# Shaping a nanobody against a HAD family hydrolase

The target is a HAD family hydrolase from Chloroflexota, possibly one domain of a larger protein. The site spans helices, strands and loops, mixing hydrophobic side chains with charged groups and exposed backbone.

Target sequence: MNIYFDCDYTLITWDGKLRPKVEDTFRKLKEDGHDIYVWSGVGIRWLEVRRHNLEQYVTDCFHKPLFDYERKMQEFGIDPRPDIIVDDYLEITRFFGGIRITPYVYEKLDDRDMDKVYQFISSVSSNQRPDFTLNS

Starting nanobody: QVQLVESGGGLVRTGGSLRLSCAASGSTENIFFMKWYRQAPGLQREWIATILLLGNVLYASSVEGRFTGSRENEETVYLYLNNLEPEDTAVYYCEVIDSETLEKYWGQGTQVTVSS

Backbone model:
């Protein structure tokens, strides 16, 4: 799958500190055969990816569409299409499909939201044995 | 709460085809990915396919090329079962996960029986 991560408040704080478990999550997603992309409304964020030593996991970086998603995807040359979005902004996750993450504005070393992200992504194509229930 | 209803199962001969459907209802605003599983008697559930929100489909290697998933809308998906074999005999289920709560929901399933 092609997995797109927002940069600010998803991967890093307002001042550029890395969210806990990002590298571990990226490593596991790559081991599972996914491609990882980083996009941002600010611009192409390769500098931030390299600053945190994540470039080995990231396939490409793009400018993120903030509205008119289909047209902006073409305008910005974004290919491949997102399969899953990880973002703190709900609207984009509902448009492409994905998971909303709690905004990571200030450093919180006990944050574990990346574990939820990995669990969710793994459940999309995993051959895991879910509990059998007739209703929830 | 989310309710799922599978339909379209039945009895078919080897080499036959069926179309299964899954319809979700209730609180579906955070349901983006719809999965197909099957379970044969005495076996564990097997993942078959995942239909993504914007129409891309992931397949298990066991069914790739024979089965085709499609999405009608945000709440309804299909699974086209082609070139059916007796080994495809199972109850077929759809599953969703709510992306905010991580709660999983399953339907009652639809029986597919493939005769020789």
């Amino acid at each position: 799958m092609n997995i797109y991560f927002d940069c600010d408040y998803t991967l890093i704080t307002w001042d550029g500190k890395l969210r806990p478990k990002v590298e571990d999550t990226f490593r596991k997603l790559k081991e599972d055969g996914h491609d990882i992309y980083v996009w941002s409304g600010v611009g192409i964020r390769w500098l931030e990816v390299r600053r945190h030593n994540l470039e080995q996991y990231v396939t490409d970086c793009f400018h993120k569409p903030l509205f008119d998603y289909e047209r902006k995807m073409q305008e910005f040359g974004i290919d491949p299409r997102p399969d899953i979005i990880v973002d703190d902004y709900l609207e984009i996750t509902r448009f492409f499909g994905g998971i909303r993450i709690t905004p990571y504005v200030y450093e919180k070393l006990d944050d574990r939201d990346m574990d939820k992200v990995y669990q969710f992504i793994s459940s999309v194509s995993s051959n895991q044995r879910p509990d059998f229930t007739l209703n929830s | 709460q989310v309710q799922l209803v599978e339909s379209g199962g039945g009895l078919v001969r080897t080499g036959g085809s069926l179309r299964l459907s899954c319809a979700a209802s209730g609180s579906t605003e955070n349901i983006f990915f719809m999965k197909w599983y099957r379970q044969a008697p005495g076996l564990q559930r097997e993942w078959i396919a995942t239909i993504l929100l914007l129409g891309n489909v992931l397949y298990a290697s066991s069914v790739e090329g024979r089965f085709t998933g499609s999405r009608e809308n945000e709440e309804t998906v299909y699974l086209y079962l082609n070139n059916l074999e007796p080994e495809d005999t199972a109850v077929y289920y759809c599953e969703v996960i709510d992306s905010e709560t991580l709660e999983k929901y399953w339907g009652q399933g639809t029986q597919v029986t493939v005769s020789s």

Every structure and binding effect described here is computed, not measured. Each mutant is built from the baseline, the best design so far, and compared with it. Mutations are always in the binder, and target residues are labelled as such.

## The hydrophobic centre and CDR2

The first mutant combines F33→Y, T50→F and E95→Y. F33 lies against target I84, G97, F120 and V124, T50 hydrogen-bonds to the backbone of target V124, and E95 has no steady partner. It ranks far worse, and no reliable pose emerges to explain why.

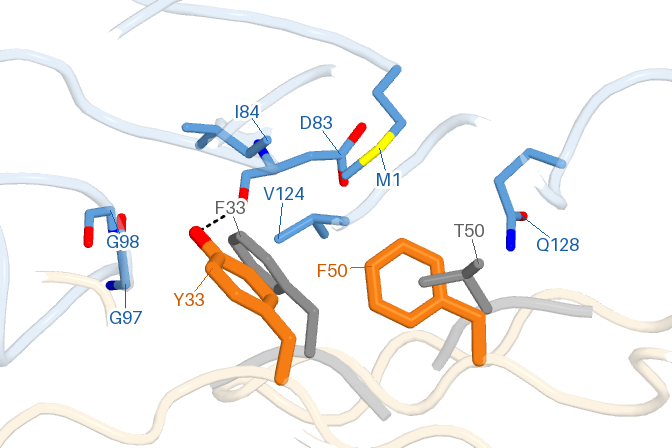
F33→Y and T50→F near target I84, G97 and V124, with old side chains gray, new ones orange and target residues blue. Only one of the repeated predictions is pictured each time, with dashes for its possible hydrogen bonds; the text follows the consensus of the predictions, so the two can differ.

Next come L52→F, L53→R and E100→N. L52 touches target D83, L53 meets target F96 and G97, and E100 forms a salt bridge with target R100. This mutant ranks better and becomes the baseline. F52 additionally reaches target M1, R53 adds a hydrogen bond to the target R94 backbone, and the N100 backbone bonds to target K116. These gains may outweigh the lost salt bridge.

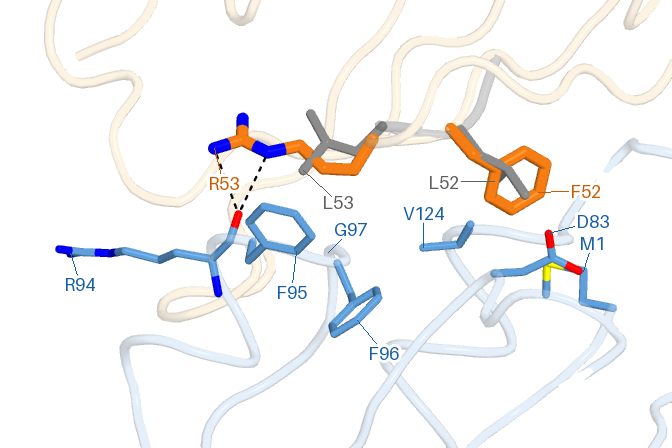
L53→R and L52→F with target M1, D83, R94 and F96.

## CDR3 and the flanks of the site

L58→I and K104→N alter two marginal contacts: L58 grazes target M1 and Q128, and K104 grazes target S123 and S126. The pair scores below the baseline. I58 meets target S125, N104 finds no steady partner, and the pose shifts. Losses elsewhere, including binder E29's contact with target R94, may be the cost.

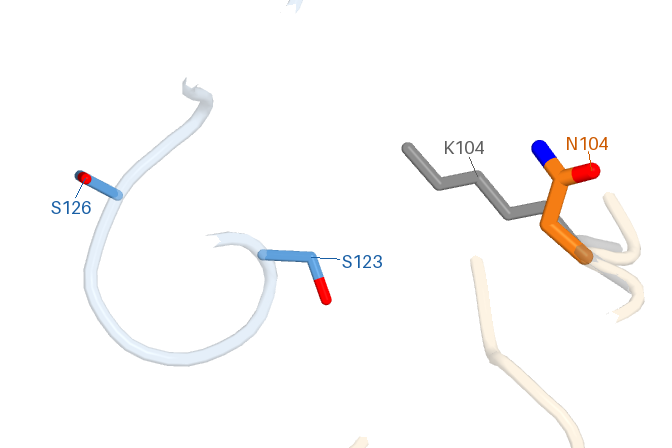
K104→N beside target S123 and S126.

F32→A removes a ring lying against target R94, G97 and G98, while K104→F replaces the same lightly engaged lysine. The mutant comes out ahead in the prediction, and both mutations are kept. In a shifted pose, A32 touches target G98 and F120, and F104 meets target R129, P130 and F132. Arginine, proline and phenylalanine all offer good surfaces for an aromatic ring, though the smaller residue at 32 may also help the binder settle.

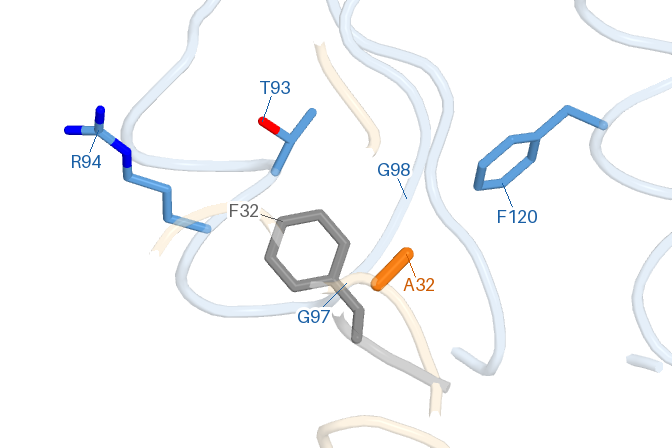
F32→A among target R94, G97, G98 and F120.

The next mutant carries L54→S, S99→A and N100→E. L54 rests against target R81 and F96, while the S99 backbone and N100 hydrogen-bond to target R100. The set is predicted to stabilize the complex and is carried forward. S54 hydrogen-bonds to target D83, A99 touches target F120, and E100 meets target L90 and restores the salt bridge to target R100. Better pairing with the target's charged groups is a plausible reason.

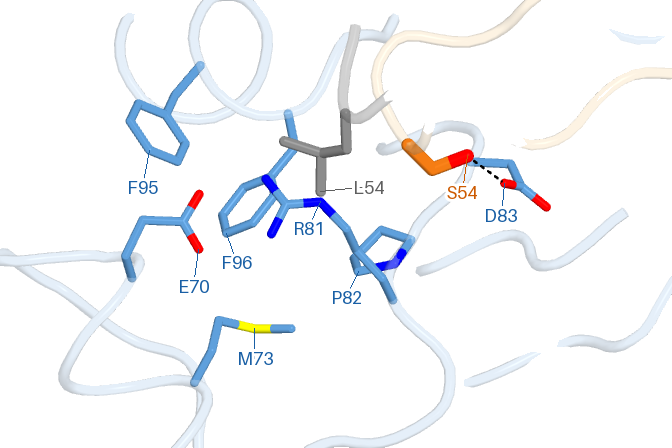
L54→S near target R81, D83 and F96.

R53→F, A99→S and F104→N change the residues facing target F96 and G97, target F120, and target R129, P130 and F132, respectively. The result falls far below the baseline. F53 keeps the same neighbours and S99 gains a bond to the target G98 backbone, but N104 only brushes target R129. Losing the ring at 104 is the likeliest cost.

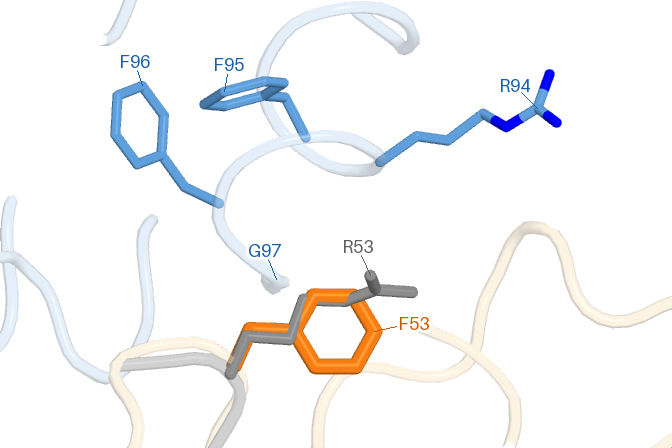
R53→F beside target F96 and G97.

## CDR2 around target D83

F52→L and N56→S are paired with F104→N. F52 spans target M1, D83, I84 and V124, N56 hydrogen-bonds to target D83, and F104 covers the patch around target P130. This combination ranks worse. S56 keeps the hydrogen bond, but L52 loses target I84 and V124, and N104 again makes little contact. Less hydrophobic surface is probably buried at both places.

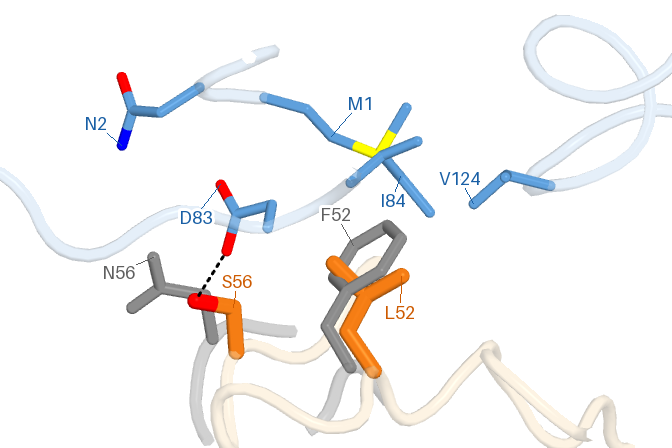
F52→L and N56→S with target M1, D83, I84 and V124.

Another mutant combines N30→Q, S54→Y and F104→Y. N30 hydrogen-bonds to target R94 and S54 to target D83, while F104 reaches target F132. It comes out far behind in the prediction. All those contacts disappear, with Q30 moving to target F95 and Y54 bonding to target E70. The new contacts apparently cannot replace the old.

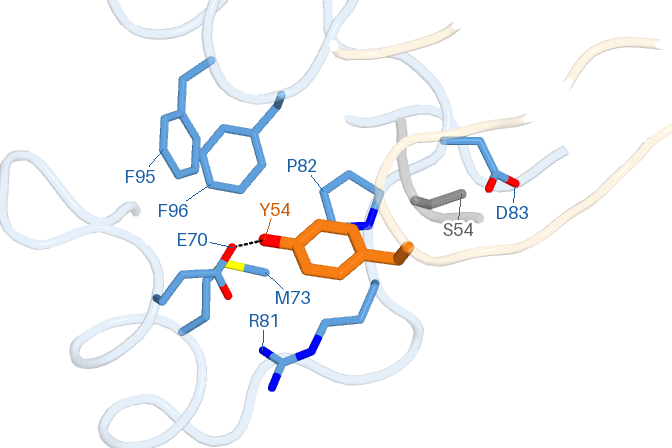
S54→Y among target E70, R81, P82, D83 and F96.

T50→S, S54→R and L102→N follow. T50 touches target V124 and bonds to its backbone, S54 bonds to target D83, and L102 contacts target K116 and F132. Together they are predicted to destabilize the complex. S50 keeps only its hydrogen bond, and N102 loses target K116. R54 forms a salt bridge with target E70 but sits near target R81, where repulsion may offset the gain.

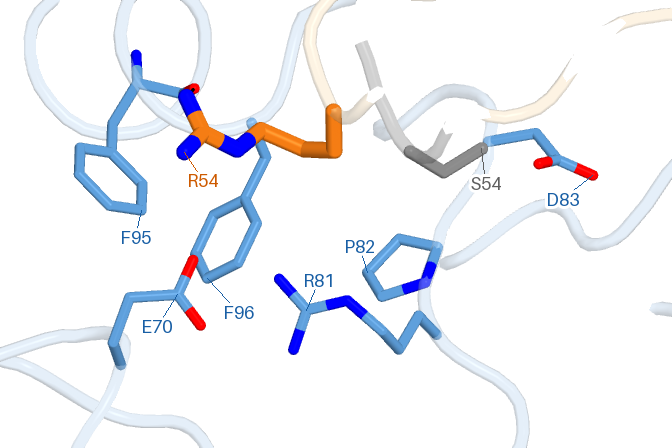
S54→R near target E70, R81 and D83.

## Around target V124 and R100

The next set is K35→D, F52→Y and F104→S. K35 hydrogen-bonds to the backbone of target S123 and S126, while the rings lie by target I84 and P130, respectively. It ranks far worse. Without a dependable pose the cause is uncertain, although aspartate cannot donate hydrogen bonds to backbone carbonyls as lysine does.

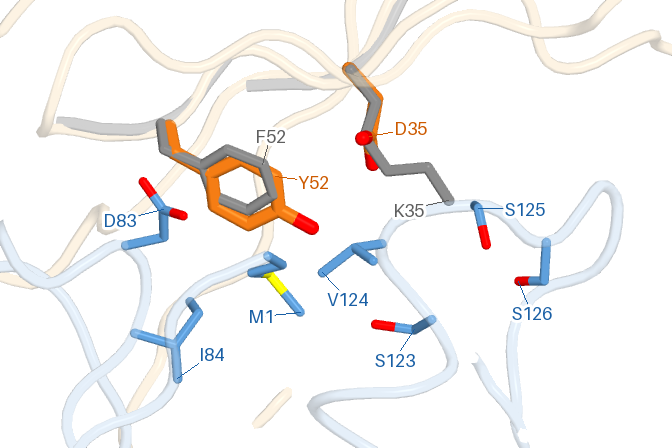
F52→Y and K35→D laid onto the baseline's pose, near target D83, I84, S123 and S126.

T50→L removes the hydroxyl from a residue bonded to target V124, and E100→Q neutralizes the partner of target R100. The pair scores far below the baseline. L50 still touches target V124 and Q100 target L90, but the hydrogen bond and salt bridge are gone. An earlier mutant advanced despite losing both interactions, so leucine's bulk or the altered pose may also matter.

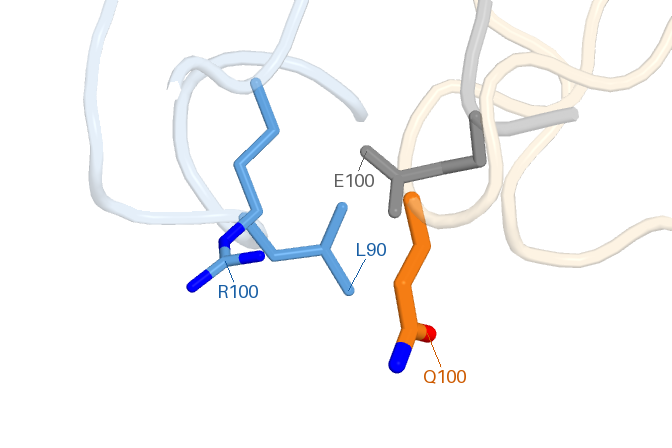
E100→Q beside target L90 and R100.

## The target R81 and F96 edge, and the wider interface

F33→Y, S54→K and F104→L change the ring against target I84, F120 and V124, the serine bonded to target D83, and the ring reaching target F132. The mutant comes out behind in the prediction. Y33 keeps its neighbours and adds a bond to the target F120 backbone. However, K54 moves to target F95 and F96, and L104 misses target F132, either of which could cancel that gain.

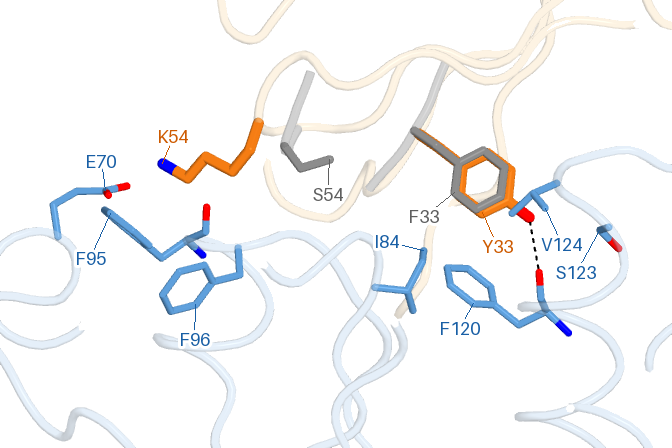
F33→Y and S54→K with target I84, F95, F96 and F120.

F52→L, S54→W and A99→I alter two neighbours of target D83 and the alanine against target F120. They are predicted to destabilize the complex greatly. L52 retains only target D83, W54 lies along target R81, F95 and F96, and I99 meets target T93 and R94 instead. Binder E29 also loses its salt bridge to target R94, suggesting that added bulk disturbs neighbouring loops.

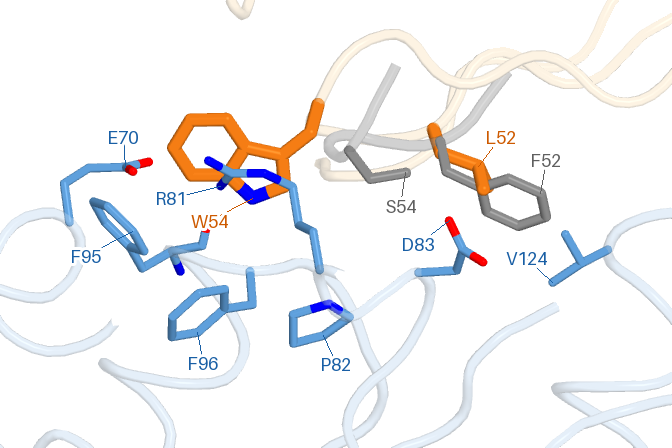
S54→W and F52→L near target R81, D83, F95 and F96.

S54→T, E100→Y and F104→R replace partners of target D83, R100 and F132, respectively. This mutant ranks far worse. T54 touches only target R81, Y100 meets target R100 without a salt bridge, and R104 puts a positive charge beside target R129. Lost polar pairing and new repulsion probably add up.

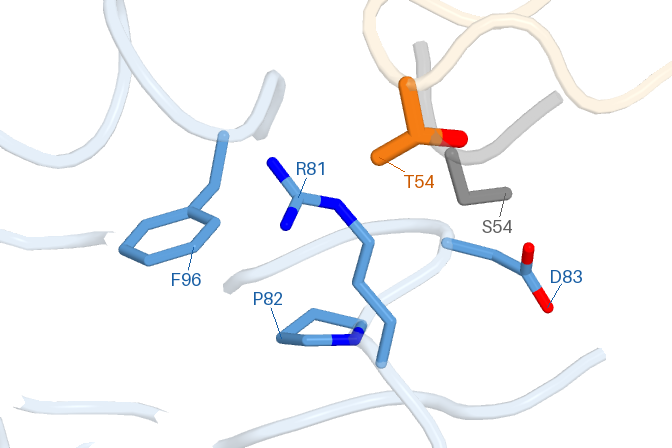
S54→T beside target R81, P82 and D83.

S54→F and N56→S change two hydrogen-bond donors to target D83, and F104→K replaces the ring by target P130. The design scores below the baseline. S56 keeps its bond, F54 contacts target R81, F95 and F96, and K104 touches only target R129. Extra hydrophobic contact at 54 seems not to make up for the losses.

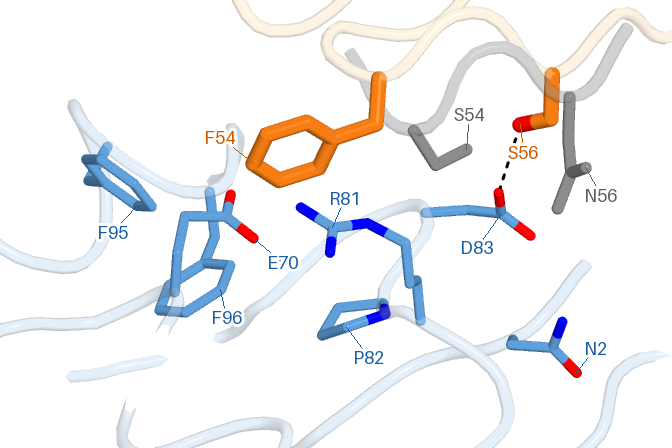
S54→F and N56→S with target R81, D83, F95 and F96.

## The whole interface

The best design carries F32→A, L52→F, L53→R, L54→S, S99→A and K104→F, with E100 restored. It ranks far better than the start, and its interface is predicted with confidence.

Final nanobody: QVQLVESGGGLVRTGGSLRLSCAASGSTENIAFMKWYRQAPGLQREWIATIFRSGNVLYASSVEGRFTGSRENEETVYLYLNNLEPEDTAVYYCEVIDAETLEFYWGQGTQVTVSS

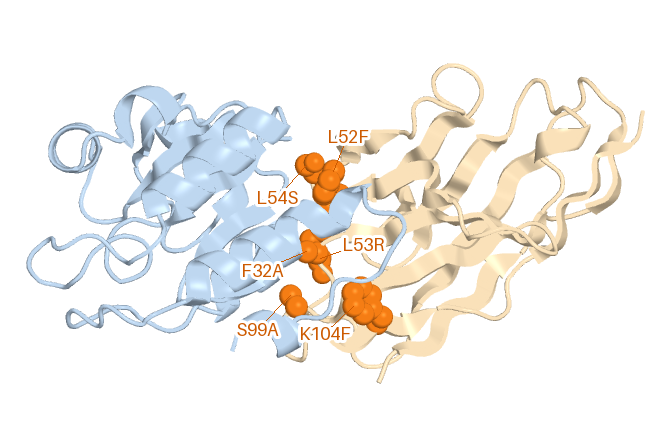
The final complex, with the target pale blue, the binder pale orange and side chains that differ from the start as orange spheres.

Because mutations always come in groups, preferences at single positions are inferences. The predictions favor a hydrophobic centre, with binder F33, F52 and I97 covering target I84, F120 and V124, and small residues at 32 and 99. They also favor phenylalanine at 104, the only residue tried there that reaches target R129, P130 and F132 together.

Around that centre, they favor matched polar groups: binder S54 and N56 bonding to target D83, binder K35 and T50 to the backbone around target V124, and binder E29, E95 and E100 pairing with target R94, R129 and R100, respectively. They disfavor combinations that add bulk at 50, 54 or 99, remove the rings at 52 or 104, reverse the charge at 35, or bring more positive charge near target R81 or R129.